# Design review of a minibinder against phosphomannomutase

A helix-borne phenylalanine was the most distinctive residue of this site on the target, a phosphomannomutase from Acetobacteraceae. All three helices of the 63-residue starting minibinder gathered around it. Every structure and effect described here came from computational prediction, and binding was never measured.

Target sequence: MVEMKDVLRSQKKKEILLIGFDGLDEVGKRLAAAFEGKKQEPRHTFITLDLMWRTLTPRRQELLQVMSGRKPMSIRGLSKLIGRDVKATHGDVQVLLAAGLLEKIGDKVVFPYDGFHVDYELKAVA

Starting binder: SLREENTAEGKRLFRKWKKAEEAGNLKRGRKLLKKIRKLAKKSGKAKSPPMQRTLHRMQNTVA

The predicted pose of the binder on its target:
């Protein structure tokens, strides 16, 4: 038997962070839209492929995956959860905080999304 | 309207920031980003998620 609570929960929108990269003109459009108060899909972009790869290393993507859908946690708790050195975990968290991919809440950190989707296209150069 | 004026000013500051970024002028880029942050605060948009994500994007390209 499907309870009404389950039906309402199934209608809840999952928040998936869209990750990619763009040029400065696209950044300008999003800035203008933000000043206009327009609703926008959650999107985090990098200006260059090099910056994206330096930030979103395989290890850091795994860290974001583990943090997805979880309550804020301490770095020590996160280190324990993923079975990785505390100092290394701290370093990865600091990079992700600086990039704006993580949020700090008190002494804890959170990835406030249910997951992320990485998508971009590299076209032939002239 | 005030929203339209703030949007226009934001676009104007962004064009200057873009030129500074393209020229590699990190000091001027940071100054212009600070002005954009101040405008976002005056506009009541500083805490909005789209604004925060866009400002973080701009900060990372200057750092």
């Amino acid at each position: 038997m499907v309870e009404m609570k389950d039906v309402l929960r199934s209608q809840k929108k999952k928040e998936i962070l869209l990750i990619g990269f763009d040029g400065l003109d696209e950044v300008g459009k999003r800035l203008a839209a933000a000043f206009e108060g327009k609703k926008q899909e959650p999107r985090h972009t990098f200006i260059t492929l090099d910056l994206m790869w330096r930030t979103l290393t395989p290890r850091r993507q795994e860290l974001l995956q583990v943090m997805s859908g979880r309550k804020p946690m301490s770095i020590r708790g996160l280190s324990k959860l993923i079975g990785r050195d505390v100092k290394a975990t701290h370093g990865d968290v600091q990079v992700l905080l600086a990039a704006g991919l993580l949020e700090k809440i008190g002494d804890k950190v959170v990835f406030p999304y249910d997951g992320f989707h990485v998508d971009y296209e590299l076209k032939a150069v002239a | 309207s005030l929203r339209e004026e703030n949007t226009a000013e934001g676009k104007r500051l962004f064009r200057k920031w873009k030129k500074a970024e393209e020229a590699g002028n990190l000091k001027r880029g940071r100054k212009l980003l600070k002005k954009i942050r101040k405008l976002a605060k005056k506009s009541g948009k500083a805490k909005s998620p789209p604004m925060q994500r866009t400002l973080h994007r701009m900060q990372n390209t200057v750092a």

That phenylalanine, F35, shared a hydrophobic helix face with target L24, V27 and L31. Binder helix 1 ran along this face, helix 2 covered its F35 end, and helix 3 reached across to the target loops around T45 and G100. Each mutant was compared with the parent sequence, meaning the best design at that point.

Mutant 1. P49->R replaced a proline in binder helix 3 that had no steady contact with the target. Predicted affinity increased. The arginine lay against target E103 and P112 and formed a salt bridge with E103, while an unfavorable approach between binder R57 and target R30 disappeared. A long, positive side chain probably helped by reaching an acidic group that proline could not use. The mutation was carried forward.

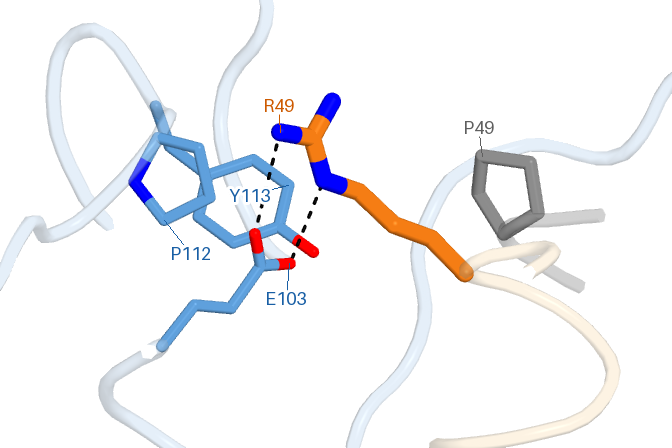
P49->R is shown near target E103, P112 and Y113, with the old side chain gray, the new one orange and the target's residues blue. Each close-up shows one of several predicted models, with close polar atoms joined by dashes; the text counts only contacts that most of the models share.

Mutant 2. K45->R changed a lysine that rested on target F35 from the loop between binder helices 2 and 3. The modelled interface was about as good as before. Arginine kept that contact and added hydrogen bonds to the backbone of target F35 and E36. Such bonds may do little more than replace bonds to water, and the parent sequence kept its lysine.

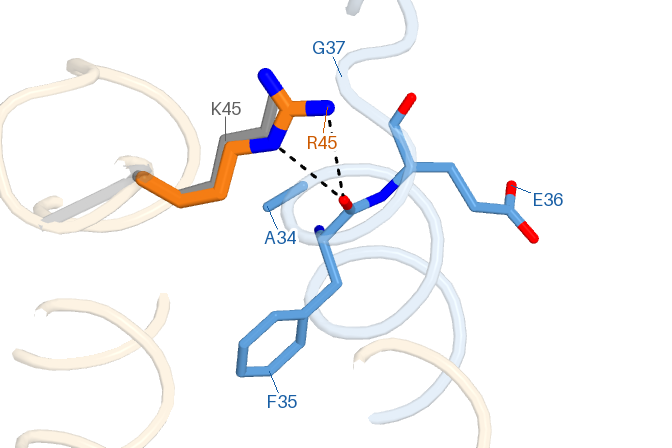
K45->R is shown beside target A34, F35, E36 and G37.

Mutant 3. K45->L removed the charge from the same lysine beside target F35. The mutation was predicted to be harmless but no help, and it was not adopted. Leucine still touched the ring, although binder A40 and S43 lost contact with it and binder T7 left target A32. Lysine, arginine and leucine all offer a hydrocarbon stretch, which may be all that this position needed.

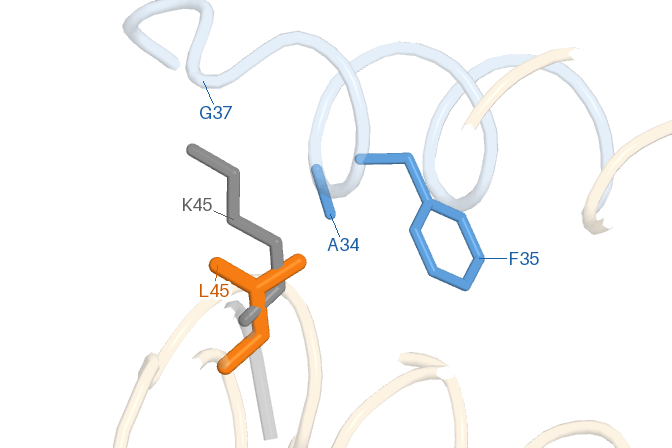
K45->L is shown beside target A34, F35 and G37.

Mutant 4. M58->W exchanged a helix 3 methionine that lay against target V27. Predicted affinity decreased sharply, and methionine stayed. The mutant could not be placed on the target with confidence, so no new contacts could be assigned. A rigid indole was plausibly too large for a space that a flexible methionine could fit.

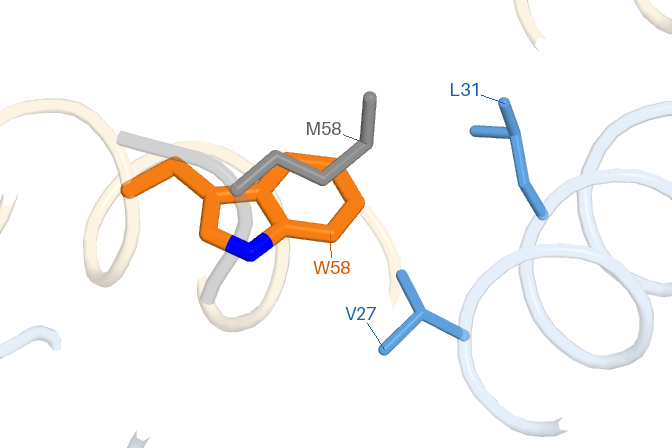
M58->W is laid onto the parent sequence's pose, near target V27 and L31.

Mutant 5. R53->F replaced a helix 3 arginine that touched target P42 and hydrogen-bonded to target Y113 and the R43 backbone. The modelled interface deteriorated, and the mutation was dropped. Phenylalanine contacted target L17, P42, R43, H44 and Y113 but made no hydrogen bonds, and binder R49 switched its salt bridge from target E103 to E15. The broader packing apparently did not make up for the lost and rearranged polar contacts.

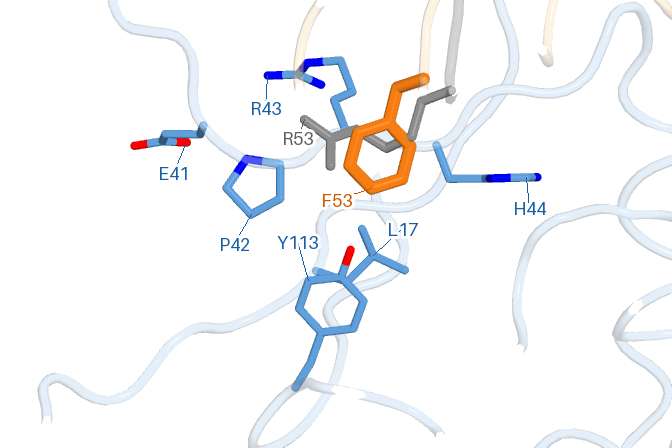
R53->F is shown among target L17, P42, R43, H44 and Y113.

Mutant 6. R53->H put a different ring in place of the same arginine, next to target P42, R43 and Y113. It was predicted to be helpful and joined R49 in the parent sequence. Histidine nestled against target L17, R43 and H44 and hydrogen-bonded to H44 and Y113, while the binder's salt bridge to target E103 survived. The likely advantage was that imidazole could pack as a ring and still satisfy polar neighbors.

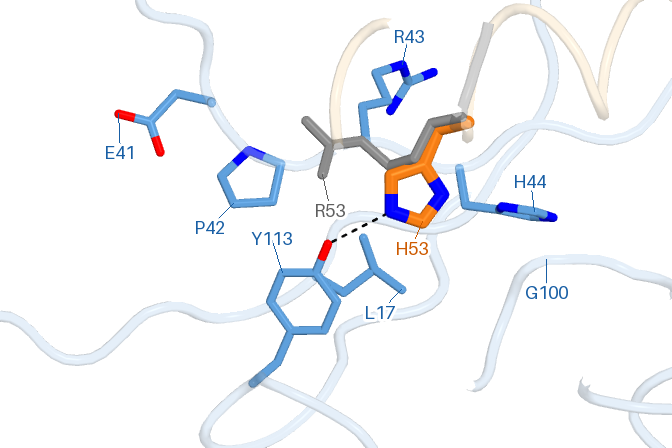
R53->H is shown among target L17, P42, R43, H44 and Y113.

Mutant 7. H56->V shortened a helix 3 side chain that lay on target A99 and G100. Predicted affinity was essentially unchanged, so histidine remained. Valine only grazed target H44, A99 and G100, and binder R57 lost its contact with target F46. The histidine's packing therefore seemed to contribute little.

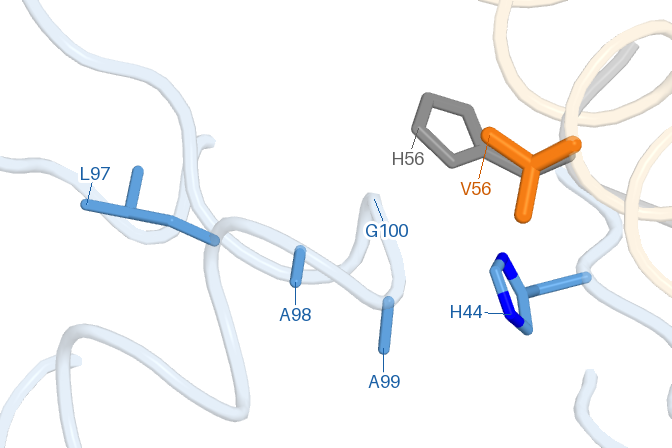
H56->V is shown near target H44, A98, A99 and G100.

Mutant 8. T54->A trimmed a helix 3 threonine in contact with target L31. The modelled interface neither improved nor deteriorated, and the mutation was not kept. Alanine still reached the same leucine, which suggested that a small side chain was enough and that the hydroxyl was dispensable.

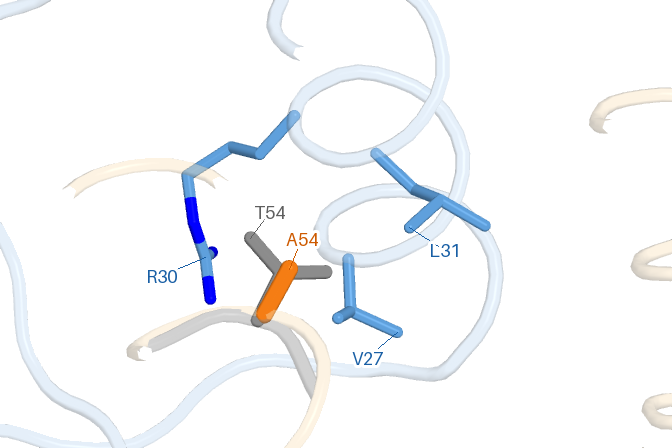
T54->A is shown beside target V27, R30 and L31.

Mutant 9. H53->Q replaced the binder histidine that sat against target L17, R43 and H44 and hydrogen-bonded to H44 and Y113. Predicted affinity decreased, and histidine was retained. Glutamine touched target P42 and R43 and bonded to Y113 and the R43 backbone, much as arginine had, but did not engage L17 or H44. Binder R49 also stopped packing against target E103. Taken with the phenylalanine result, this implied that the position favored a ring and hydrogen bonding together.

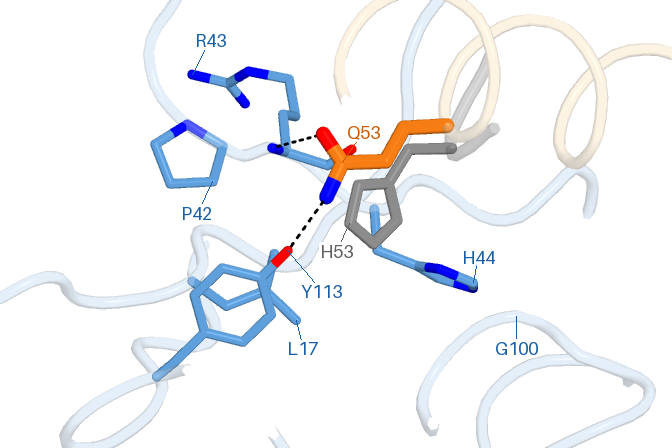
H53->Q is shown among target L17, P42, R43, H44 and Y113.

Mutant 10. H56->Y enlarged the binder ring that rested on target A99 and G100. The change was predicted to be neutral and was left out. Tyrosine touched target H44 and A99, trading one neighbor for another. With histidine, valine and tyrosine faring alike, the position appeared to have little preference for shape.

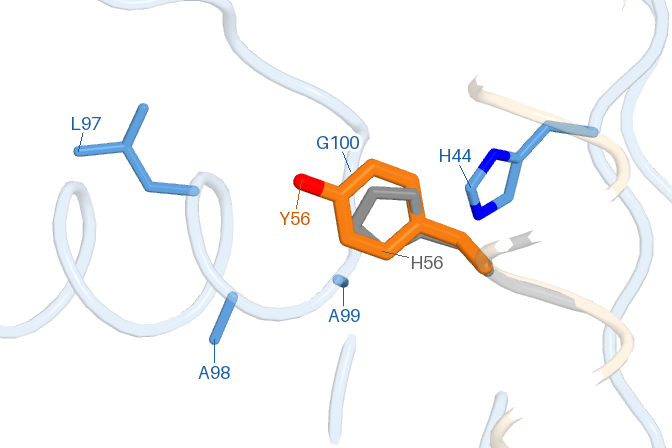
H56->Y is shown near target H44, A98, A99 and G100.

Mutant 11. R57->N shortened a helix 3 arginine that formed a salt bridge and a backbone hydrogen bond with target D22 and lay along target V27, T45, F46 and I47. The mutation was predicted to be harmful and was discarded. Asparagine hydrogen-bonded to the side chain and backbone of target T45 but lost both the packing and the link to D22. It was probably too short to cover this surface.

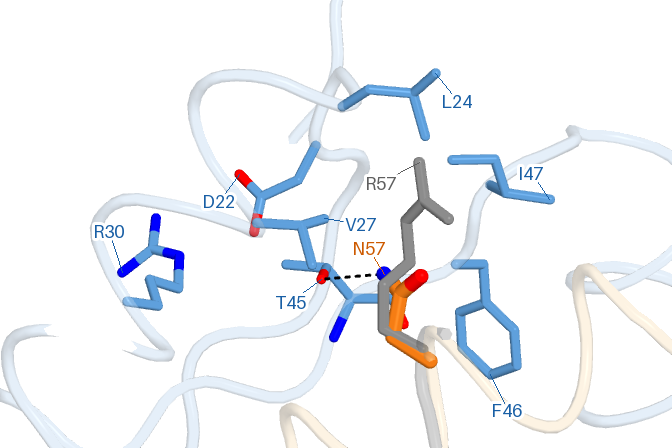
R57->N is shown among target D22, V27, T45, F46 and I47.

Mutant 12. F14->Y added a hydroxyl to the helix 1 ring that covered target V27, G28 and L31. Predicted affinity stayed about the same, and phenylalanine was kept. Tyrosine preserved those contacts and hydrogen-bonded to the backbone of target L24. Binder E21 lost touch with target L24, as did binder M58 with target L31, so small gains and losses may have cancelled.

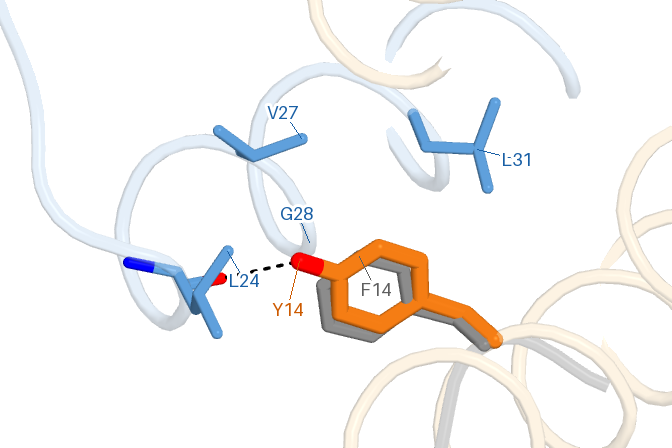
F14->Y is shown against target L24, V27, G28 and L31.

Mutant 13. K45->R again replaced the loop lysine on target F35, now in a parent sequence that carried H53. The modelled interface held level, and lysine stayed. Arginine made the same contact with target F35 and the same backbone hydrogen bonds to F35 and E36 as before. The repeat supported the view that these bonds added little.

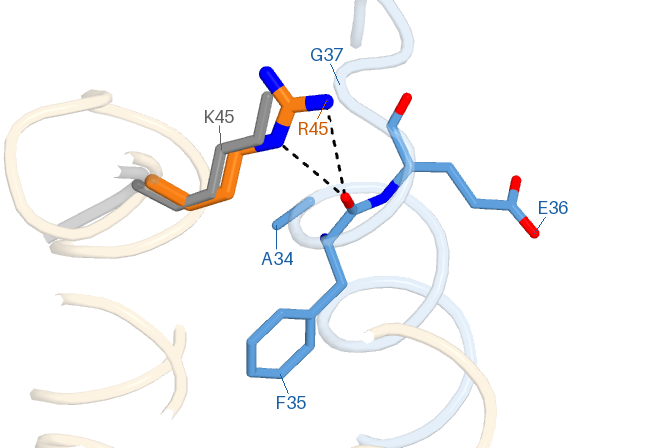
K45->R is shown with target A34, F35, E36 and G37.

Mutant 14. F14->L put an aliphatic side chain in place of the binder ring over target V27, G28 and L31. The modelled interface deteriorated, so the ring was retained. Leucine reached target G28 and L31 but not V27. Binder T7 and S43 also came away from target F35, although binder K11 gained a salt bridge to target E36. A glycine leaves a shallow hollow in a helix surface, and the flat ring of phenylalanine or tyrosine probably covered the one at target G28 better.

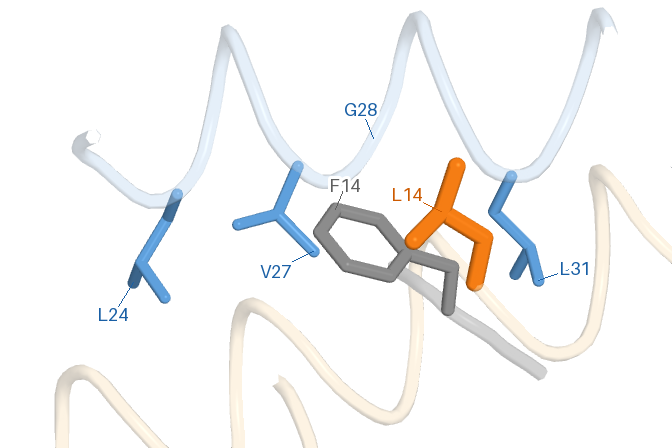
F14->L is shown against target L24, V27, G28 and L31.

Mutant 15. R57->F replaced the binder arginine that paired with target D22 and stretched over V27, T45, F46 and I47. It was predicted to be harmless, though without a gain it was not adopted. Phenylalanine packed against all of those residues with no salt bridge. Nearby, binder H56 gained a hydrogen bond to the backbone of target A98, while binder M58 lost target V27 and L31. Broad coverage seemed to matter more here than charge.

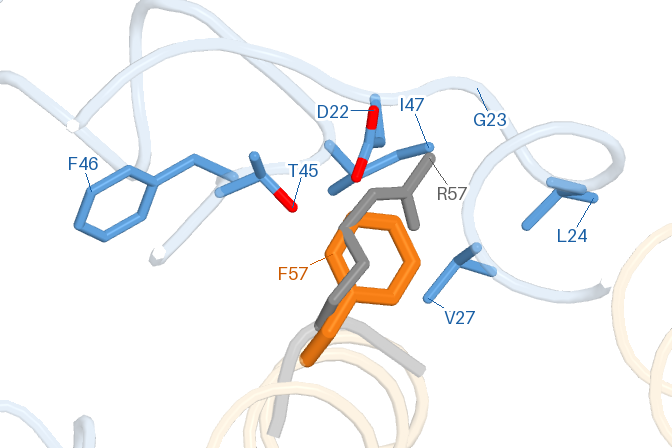
R57->F is shown among target D22, V27, T45, F46 and I47.

Mutant 16. R57->I placed a branched hydrophobic residue where arginine had spanned target D22, V27 and T45 through I47. Predicted affinity decreased by a large margin, and arginine remained. Isoleucine touched only target T45 and I47, while binder R49 and H53 lost packing against target E103 and R43, respectively. Like asparagine, it probably lacked the reach of arginine or phenylalanine. Its inability to hydrogen-bond to target T45 may explain why it fared worse than asparagine.

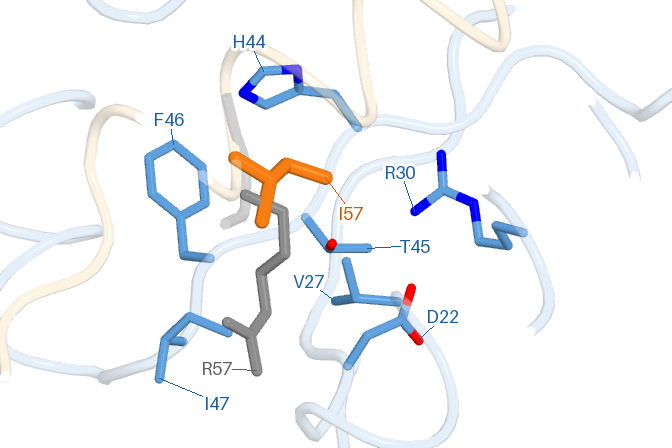
R57->I is shown among target D22, V27, T45, F46 and I47.

Mutant 17. N60->E changed an asparagine in the binder's C-terminal loop that only brushed target I47. There was no appreciable change in predicted affinity, and the mutation was not carried forward. Glutamate lay against target I47 and L51, while binder R57 lost target F46. Those hydrophobic neighbors offered the carboxylate no partner, which may be why the added contact brought no benefit.

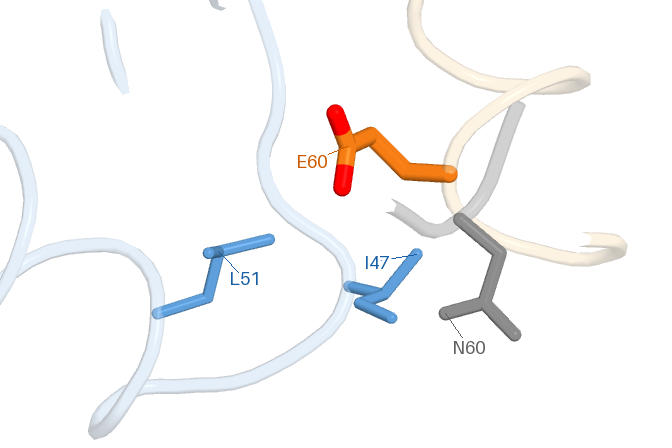
N60->E is shown near target I47 and L51.

Mutant 18. L55->H put a polar ring in place of a helix 3 leucine that made only glancing contact with target L31. The modelled interface deteriorated severely, and leucine was kept. No reliable bound arrangement emerged, and the leucine's slight contact with the target did not explain so large a loss. It may instead have helped hold the binder's helices together, a role poorly suited to histidine.

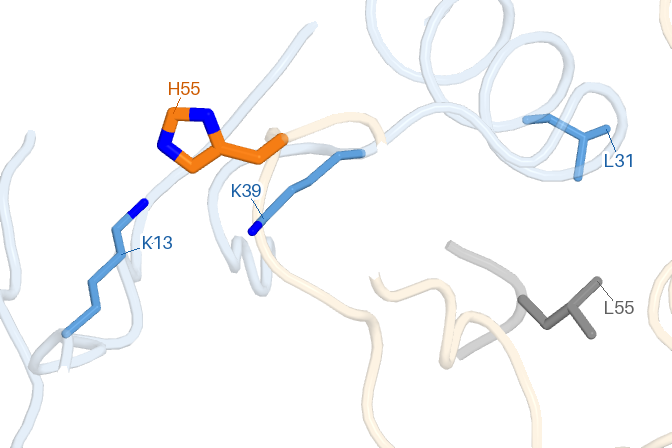
L55->H is laid onto the parent sequence's pose, with target K13, L31 and K39.

The best design overall was mutant 6, which carried P49->R + R53->H. Its modelled interface was much improved over that of the starting binder and was predicted with confidence.

Final binder: SLREENTAEGKRLFRKWKKAEEAGNLKRGRKLLKKIRKLAKKSGKAKSRPMQHTLHRMQNTVA

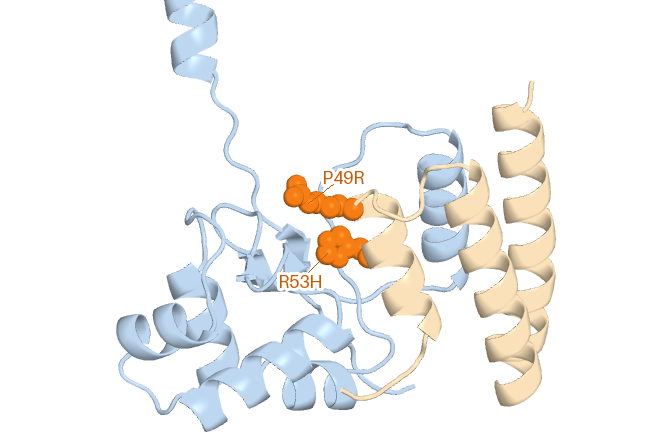
The whole final complex is shown with the target pale blue, the binder pale orange and the side chains from P49->R + R53->H as orange spheres.

The predictions favored a binder that covered the target's hydrophobic helix and made specific polar contacts beside it. Binder I36, L39, A40 and M51 enclosed target F35, and binder W17 and K18 sat on target L24, although none of these positions was varied. Position 14 did best with an aromatic ring over target G28. In helix 3, the favored residues were arginine at 49 to pair with target E103, histidine at 53 to pack and hydrogen-bond beside target H44 and Y113, and arginine or phenylalanine at 57 to span from target D22 to I47.

The predictions argued against leucine at binder position 14, phenylalanine or glutamine at 53, and asparagine at 57, and most strongly against isoleucine at 57, tryptophan in place of M58 and histidine in place of L55. Binder positions 45, 54, 56 and 60 tolerated every substitution tried, but none of those changes increased predicted affinity.